Researcher: The target is a cysteine methyltransferase from Pseudomonadota, and the binder is a 63-residue minibinder.

Target sequence: MSAKSPEDRILAAIRAIPHGQVAGYGEVAHRAGLPGRARLAARILSQNDDPALPWHRVLRSDGRIAFPQGSKAFREQSQRLRAEGVKVENGRVKRPRKADDLDAALWGPGAR

Starting binder: SMSEPERELLEMADRIFKAMEEGNEKAIKKGFLGFAEYQEDEDYVSERVKEKAKIIKKYLKNQ

Computed backbone of the complex, before any changes:
Amino acid sequence: MSAKSPEDRILAAIRAIPHGQVAGYGEVAHRAGLPGRARLAARILSQNDDPALPWHRVLRSDGRIAFPQGSKAFREQSQRLRAEGVKVENGRVKRPRKADDLDAALWGPGAR
Amino acid sequence: SMSEPERELLEMADRIFKAMEEGNEKAIKKGFLGFAEYQEDEDYVSERVKEKAKIIKKYLKNQ
Repeated sequence: MSAKSPEDRILAAIRAIPHGQVAGYGEVAHRAGLPGRARLAARILSQNDDPALPWHRVLRSDGRIAFPQGSKAFREQSQRLRAEGVKVENGRVKRPRKADDLDAALWGPGAR
Repeated sequence: SMSEPERELLEMADRIFKAMEEGNEKAIKKGFLGFAEYQEDEDYVSERVKEKAKIIKKYLKNQ
């Protein structure tokens, strides 16, 4: 429907990640209508300057935080995720058990 | 000649290095998020890219 560019679609998919949830780059690309374009999603995120973009909710495709353990950025992302109720263990995010069901419910119209 | 994925990775690393020179911590962090997903778990990644990745990771740990 929308004639939005791939960049706009990727950024919109990132902004649409709900509080307390996470997505890998491949999931972001898939939700943006660009399946198989995880590298494109990563490039678009890396070049974006919007301070309100919820970059902390985007993870490596294997579910890990990208920053080196022990780095300041690793602690910042971990702290922001934990403040949203996300379980972070050894740099890996544990998704809620009903994340698949929640994706259907939370992204649908009228969902609270 | 250099493959397109390797060229893109080297360009991403160069942007991160420029951000380091400027002290732009936000640009360093965002650039690394993209760079890390793009290059990690890639067996074909050249030694040039690996060396740049090590430098960037060391910088991030020393912050």

Where do they meet?

Modeller: On target helices and loops that combine nonpolar residues, including Leu45, Phe67 and Pro68, with Tyr25 and the positive Arg39, Arg43 and Arg60. The binder's second helix supplies most contacts. Every structure and shift in binding here is predicted, not measured.

Researcher: Binder Arg15 and Ala36 graze target Gln47 and Ala66 respectively, while Leu60 rests on target Pro68. Would Arg15Ser/Ala36Thr/Leu60Asn, one change per helix, tighten or loosen the predicted grip?

Modeller: Loosen it. The mutant has no reliable placement. Losing nonpolar contact with Pro68 may contribute, but no single change can be blamed.

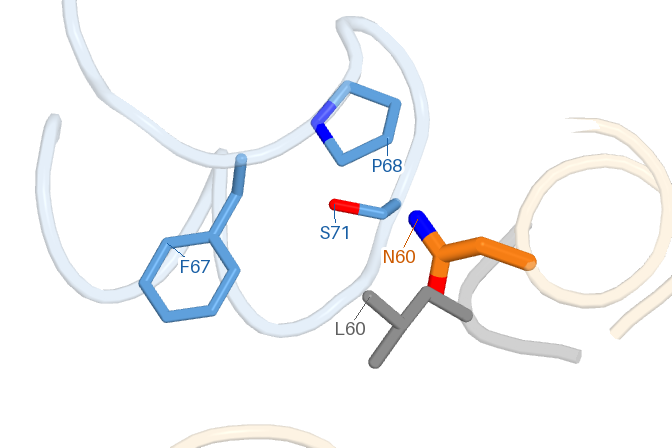
Leu60Asn near target Phe67, Pro68 and Ser71, with the old side chain gray, the new one orange and target residues blue. Only one of the repeated predictions is pictured each time, with dashes for its possible hydrogen bonds; the description keeps to bonds found in a majority of the models.

Researcher: Leu33, in the binder's second helix, lies against target Leu45 and Phe67. What is the predicted consequence of Leu33Thr?

Modeller: Improvement. Threonine hydrogen-bonds to target Tyr25 and touches Trp55, while binder Lys30 gains contact with target Leu45 and Trp55. These gains may outweigh binder Phe32 leaving target Pro68. This mutant becomes the current lead.

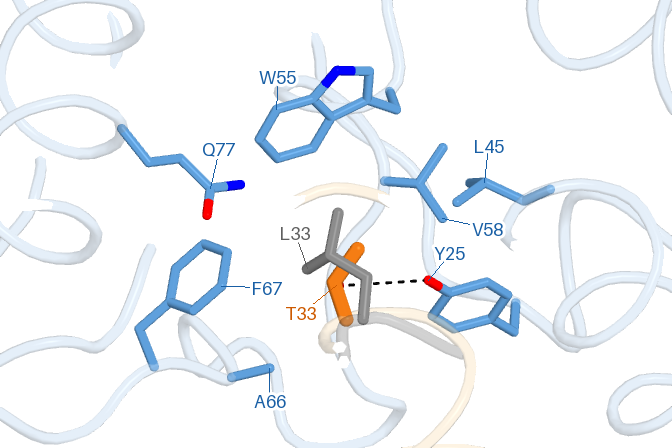
Leu33Thr among target Tyr25, Leu45, Trp55 and Phe67.

Researcher: Binder Asp41, late in that helix, touches target Arg39. Is Asp41Ala predicted to bind worse than the current lead?

Modeller: Yes, far worse, with no dependable bound structure. Removing negative charge near the arginine may be costly in this particular sequence.

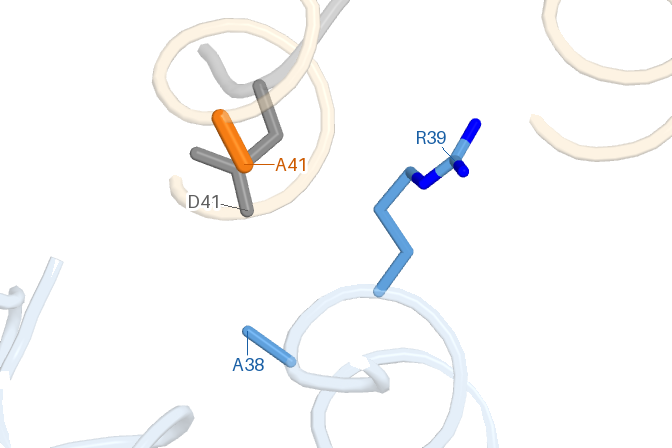
Asp41Ala beside target Ala38 and Arg39.

Researcher: Binder Tyr38, also in the second helix, leans on target Arg39 and Arg43. In which direction does Tyr38Trp push predicted binding?

Modeller: Sharply downward. Its contacts are uncertain, but the larger ring may fit poorly against the arginines.

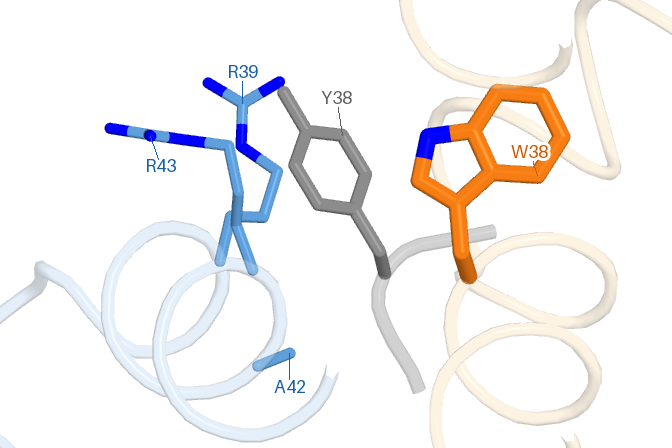
Tyr38Trp laid onto the earlier design's pose, with target Arg39, Ala42 and Arg43.

Researcher: Would Tyr38Arg, replacing that same ring, be expected to bind more weakly or more strongly?

Modeller: Much more weakly, most likely. No convincing arrangement emerges. Positive charge facing target arginines could be repelled, and both replacements suggest that tyrosine's shape suits this spot.

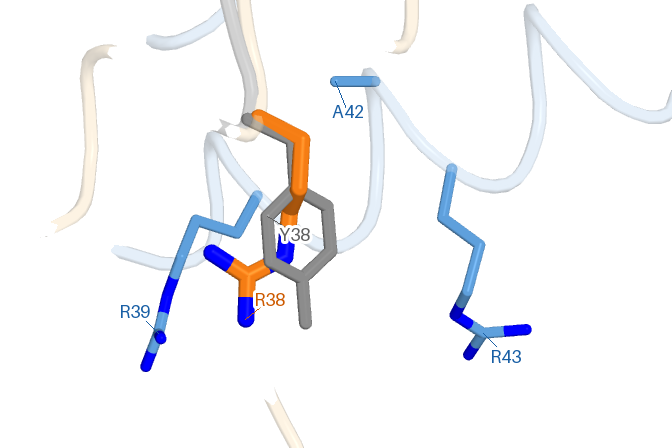
Tyr38Arg laid onto the earlier design's pose, with target Arg39, Ala42 and Arg43.

Researcher: Binder Glu37, next door, contacts target Tyr25 and Ala42 and hydrogen-bonds to Ser61. What happens with Glu37Asp?

Modeller: Predicted binding drops steeply, and the docking is unclear. Aspartate keeps the charge but is one carbon shorter, so reach probably matters.

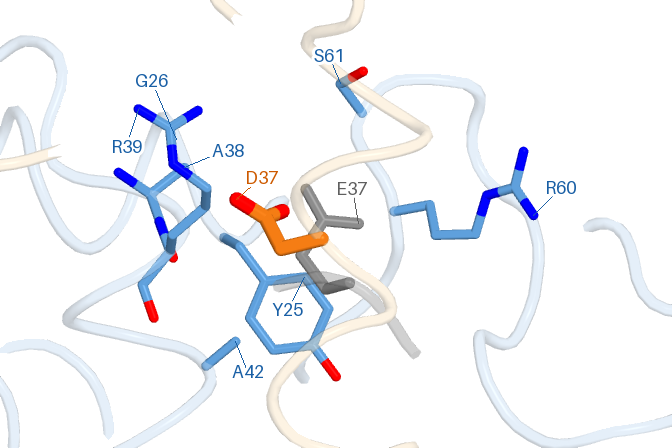
Glu37Asp near target Tyr25, Ala42, Arg60 and Ser61.

Researcher: Lys30, in the binder's second helix, lies along target Leu45 and Trp55 and hydrogen-bonds to the backbone of Asn48 and Asp50. Would Lys30Ile tighten or loosen the modelled grip?

Modeller: Loosen it greatly, leaving no trustworthy pose. Isoleucine is nonpolar and lacks the amino tip that made those bonds, a plausible cause.

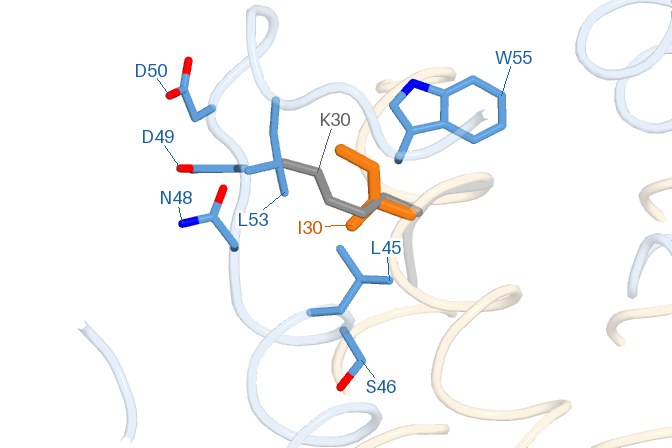
Lys30Ile with target Leu45, Asn48, Asp50 and Trp55.

Researcher: And a verdict on the predicted effect of Lys30Ser, at the same spot?

Modeller: Decline, and a large one. The placement is again unresolved. Serine is polar but short, suggesting that this position needs lysine's length as well as its tip.

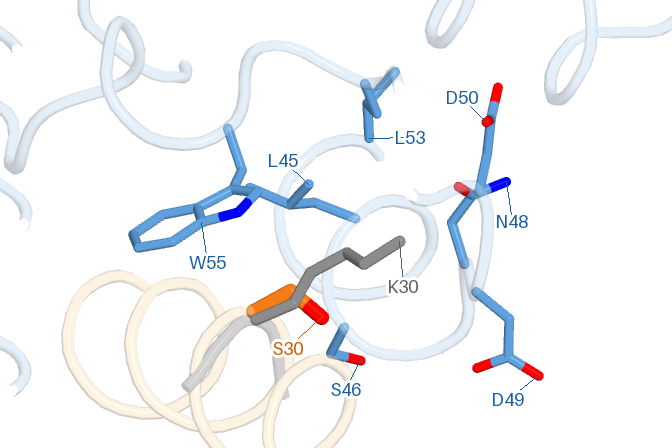
Lys30Ser with target Leu45, Asn48, Asp50 and Trp55.

Researcher: Glu42, in a binder loop, forms a salt bridge with target Arg39. Is Glu42Trp computed to be worse than the current lead?

Modeller: Yes, much worse. Its contacts cannot be assigned, but trading a complementary charge for a bulky neutral ring is the likely cost.

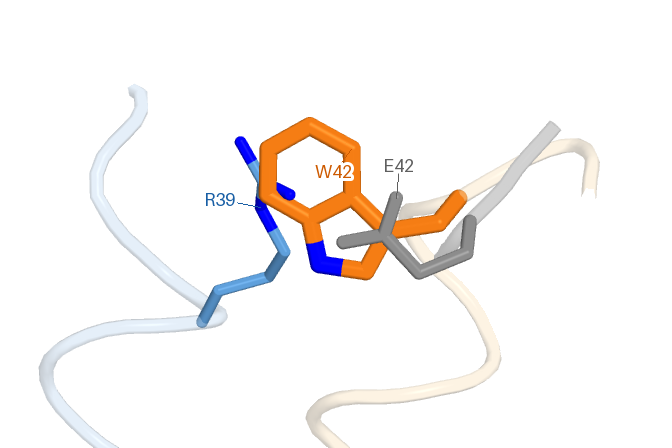
Glu42Trp laid onto the earlier design's pose, beside target Arg39.

Researcher: Binder Lys26, early in the second helix, has no lasting contact with the target. Which way does Lys26Asp move predicted binding?

Modeller: Strongly upward. Aspartate has no steady partner either, and binder Met12 loses contact with target Arg43, so contacts don't explain it. Negative charge might suit the arginine-rich site or stabilize the start of the helix. The current lead now carries Lys26Asp/Leu33Thr.

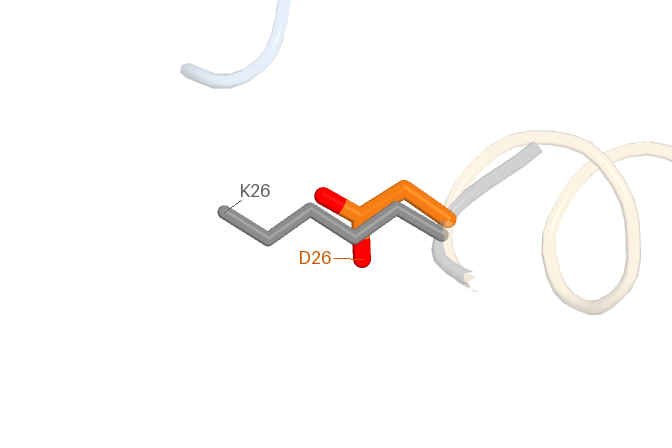
Lys26Asp, with no target residue close enough to be drawn.

Researcher: Binder Glu37 still meets target Tyr25, Ala42 and Ser61. Would Glu37Phe bind more weakly or more strongly?

Modeller: Probably neither; the prediction is roughly equal. The ring touches target Tyr25, Ala38, Arg39 and Ala42. That packing may offset losing the Ser61 bond, a bond from binder Thr33 to Tyr25, and some contact with target Arg43. The change is not kept.

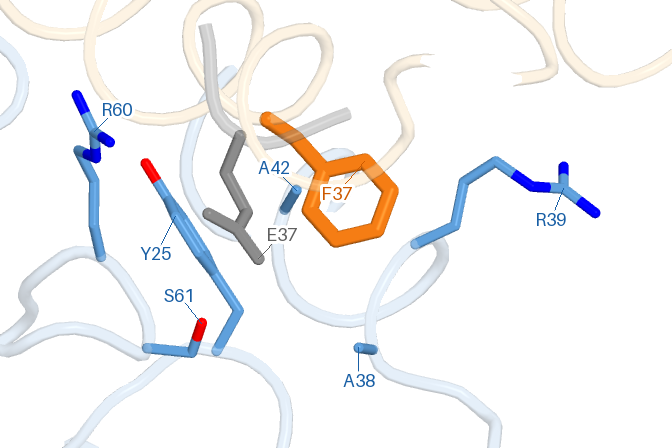
Glu37Phe among target Tyr25, Ala38, Arg39 and Ala42.

Researcher: In the current lead, binder Asp41 both touches target Arg39 and forms a salt bridge with it. What happens if Asp41Ala is introduced here?

Modeller: Predicted binding stays put, and so does the lead. Alanine still touches Arg39. This change is very costly without Lys26Asp, so perhaps the added negative charge makes Asp41 dispensable.

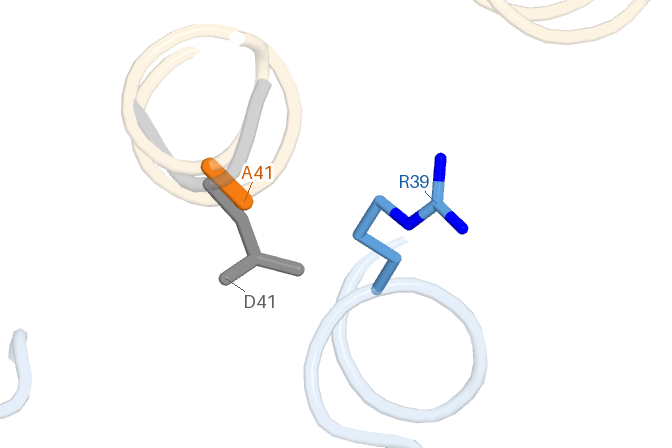
Asp41Ala beside target Arg39.

Researcher: Binder Lys30 holds target Leu45, Trp55, Asn48 and Asp50; binder Phe32 meets target Phe67; and binder Glu37 reaches target Tyr25, Ala42 and Ser61. Would Lys30Arg/Phe32Thr/Glu37Ile tighten or loosen the expected grip?

Modeller: Loosen it severely, with no credible binding geometry. Altering three contact residues on the second helix probably spoils its fit, though their effects cannot be separated.

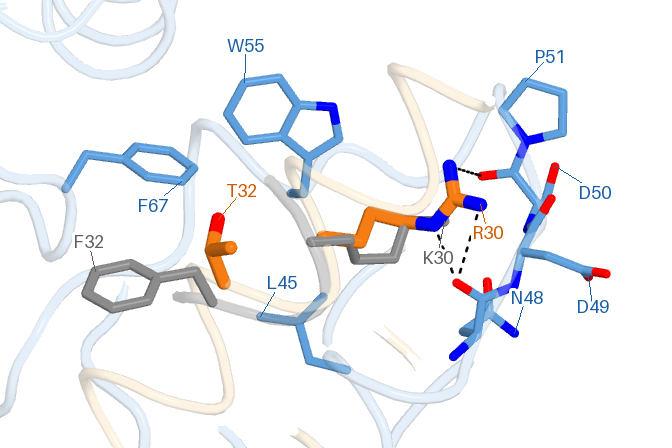
Lys30Arg and Phe32Thr near target Leu45, Asn48, Trp55 and Phe67.

Researcher: Lys61, in the binder's third helix, rests on target Pro68. What predicted effect does Lys61Met have?

Modeller: None. Methionine keeps Pro68 and adds target Gly70 and Ser71, while binder Glu8 and Glu42 lose packing against target arginines. The gains and losses may cancel.

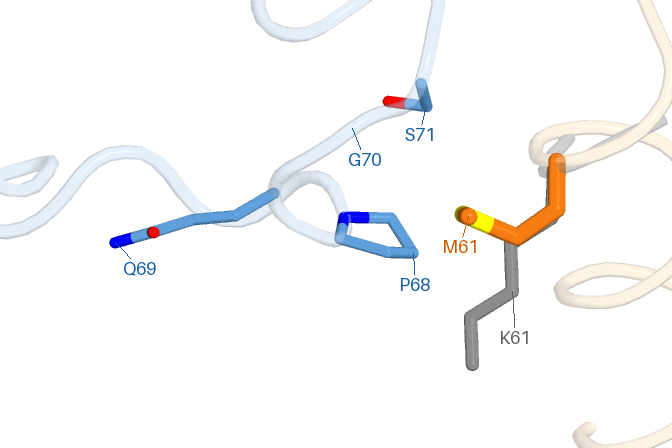
Lys61Met by target Pro68, Gln69, Gly70 and Ser71.

Researcher: Is Lys61Tyr, at that same contact, predicted to be worse than the current lead?

Modeller: No, it is about equivalent. Tyrosine also sits on Pro68, and binder Asp26 picks up target Pro51. The proline apparently accepts varied side chains here. The lead retains lysine.

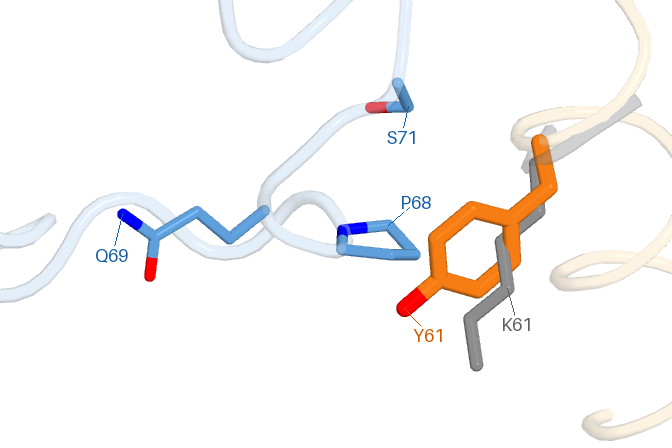
Lys61Tyr by target Pro68, Gln69 and Ser71.

Researcher: Binder Thr33 hydrogen-bonds to target Tyr25, binder Glu37 meets target Tyr25, Ala42 and Ser61, and binder Asp41 pairs with target Arg39. In which direction does Thr33Leu/Glu37Phe/Asp41Ala push predicted binding?

Modeller: Far upward, making it the current lead. The restored Leu33 covers target Leu45, Trp55 and Phe67. Phe37 nestles among target Tyr25, Leu45, Val58, Leu59, Arg60 and Ala66. Target Tyr25 also hydrogen-bonds with binder Glu40 and the backbones of Phe37 and Ala41.

Glu37Phe and Asp41Ala are each neutral alone in the preceding lead, and threonine beats leucine in the starting sequence. The changes therefore seem to cooperate, perhaps by letting the helix settle with its new ring in a more nonpolar site.

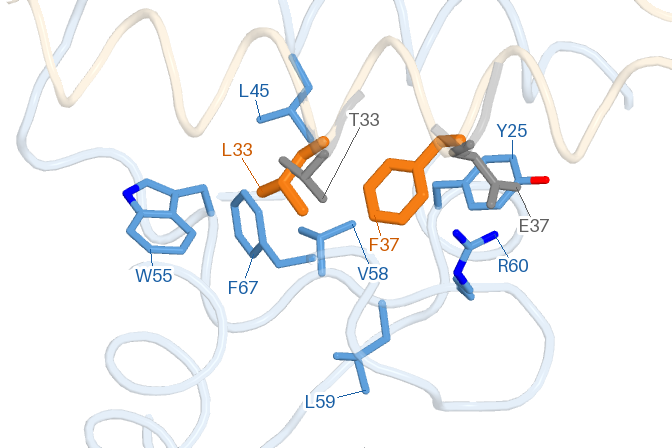
Glu37Phe and Thr33Leu among target Tyr25, Leu45, Trp55, Val58 and Phe67.

Researcher: Glu8, in the binder's first helix, makes a salt bridge with target Arg43. Would Glu8Ile bind more weakly or more strongly?

Modeller: About equally, by prediction, so the lead stands. Isoleucine lies against Arg43, as binder Tyr38 now does too, possibly making up for the lost charge pair.

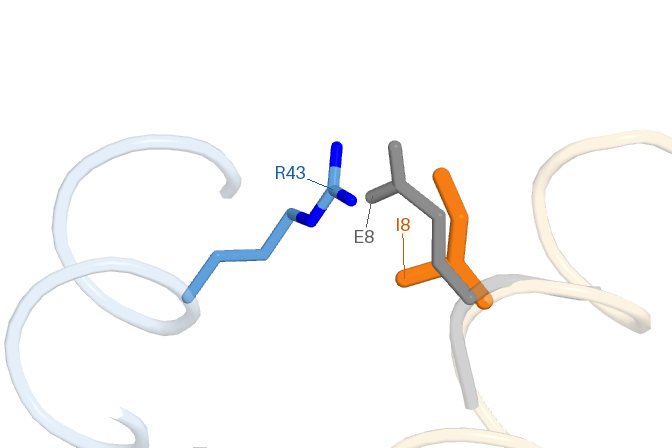
Glu8Ile beside target Arg43.

Researcher: Phe32, in the binder's second helix, presses on target Phe67 and Pro68. What happens with Phe32Met?

Modeller: Computed binding decreases greatly. Methionine keeps Phe67 but loses Pro68, and binder Lys30 loses its contact with target Leu45 and a hydrogen bond to Asn48. The rigid ring may brace this stretch of the interface.

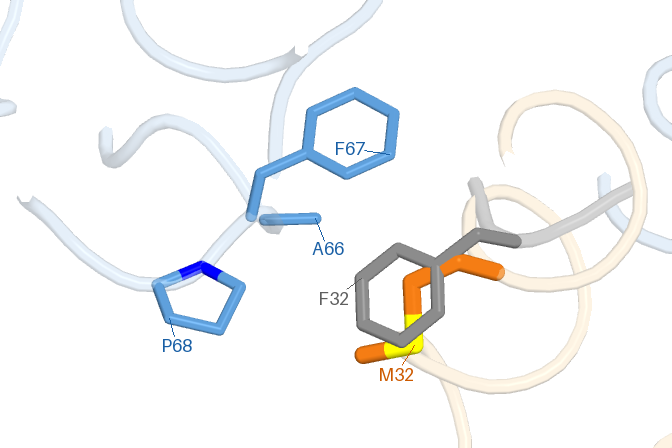
Phe32Met near target Ala66, Phe67 and Pro68.

Researcher: Binder Lys29, on the same helix, touches target Trp55, Phe67 and Ala73 and forms a salt bridge with Glu76. Would Lys29Asn tighten or loosen the predicted grip?

Modeller: Neither, likely. Asparagine keeps Trp55 and Phe67. Binder Glu25 gains a salt bridge with target Lys72, which may compensate, although it also approaches the like-charged Glu76. The change is not carried forward.

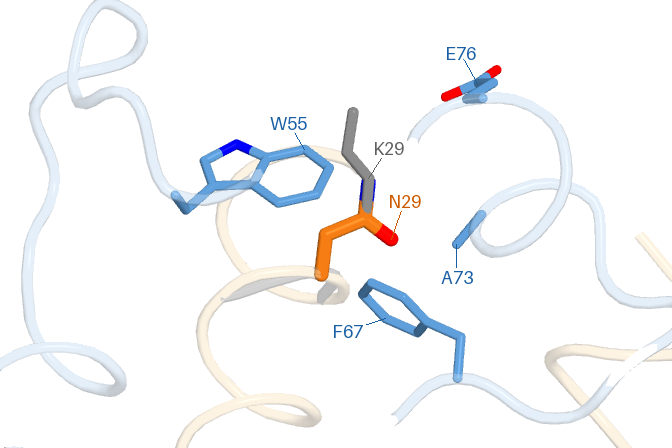
Lys29Asn with target Trp55, Phe67, Ala73 and Glu76.

Researcher: Which design ranks best overall?

Modeller: The one carrying Lys26Asp/Glu37Phe/Asp41Ala, with Leu33 as at the start. It is predicted to bind far better than the starting binder, and its interface is modelled with confidence.

Final binder: SMSEPERELLEMADRIFKAMEEGNEDAIKKGFLGFAFYQEAEDYVSERVKEKAKIIKKYLKNQ

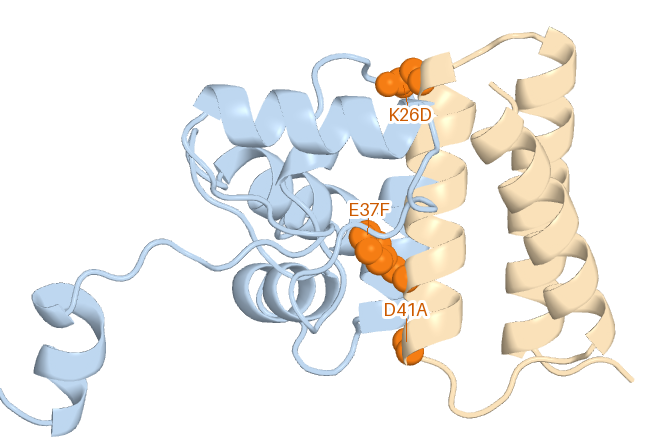
The whole final complex, with the target pale blue, the binder pale orange and side chains that differ from the start as orange spheres.

Researcher: So what does this target want from a binder?

Modeller: The predictions favor a second helix with a nonpolar face: Phe32 against target Phe67 and Pro68, and Leu33 with Phe37 and a small Ala41 across the patch around target Tyr25, Leu45 and Trp55. Those last three are favored as a set. Around them, they favor binder Lys30 for its long reach to the target backbone, Tyr38 and an acidic Glu42 at target Arg39, and aspartate over lysine at position 26. Binder Glu40 pairs with target Arg60, though no mutant tests it.

Binder positions 8, 29 and 61 tolerate the replacements tried. The predictions argue against shorter side chains at 30, methionine at 32, aspartate at 37, tryptophan or arginine at 38, and tryptophan at 42. They also favor judging each change in context, since Asp41Ala is harmful, neutral or part of a large gain depending on the surrounding sequence.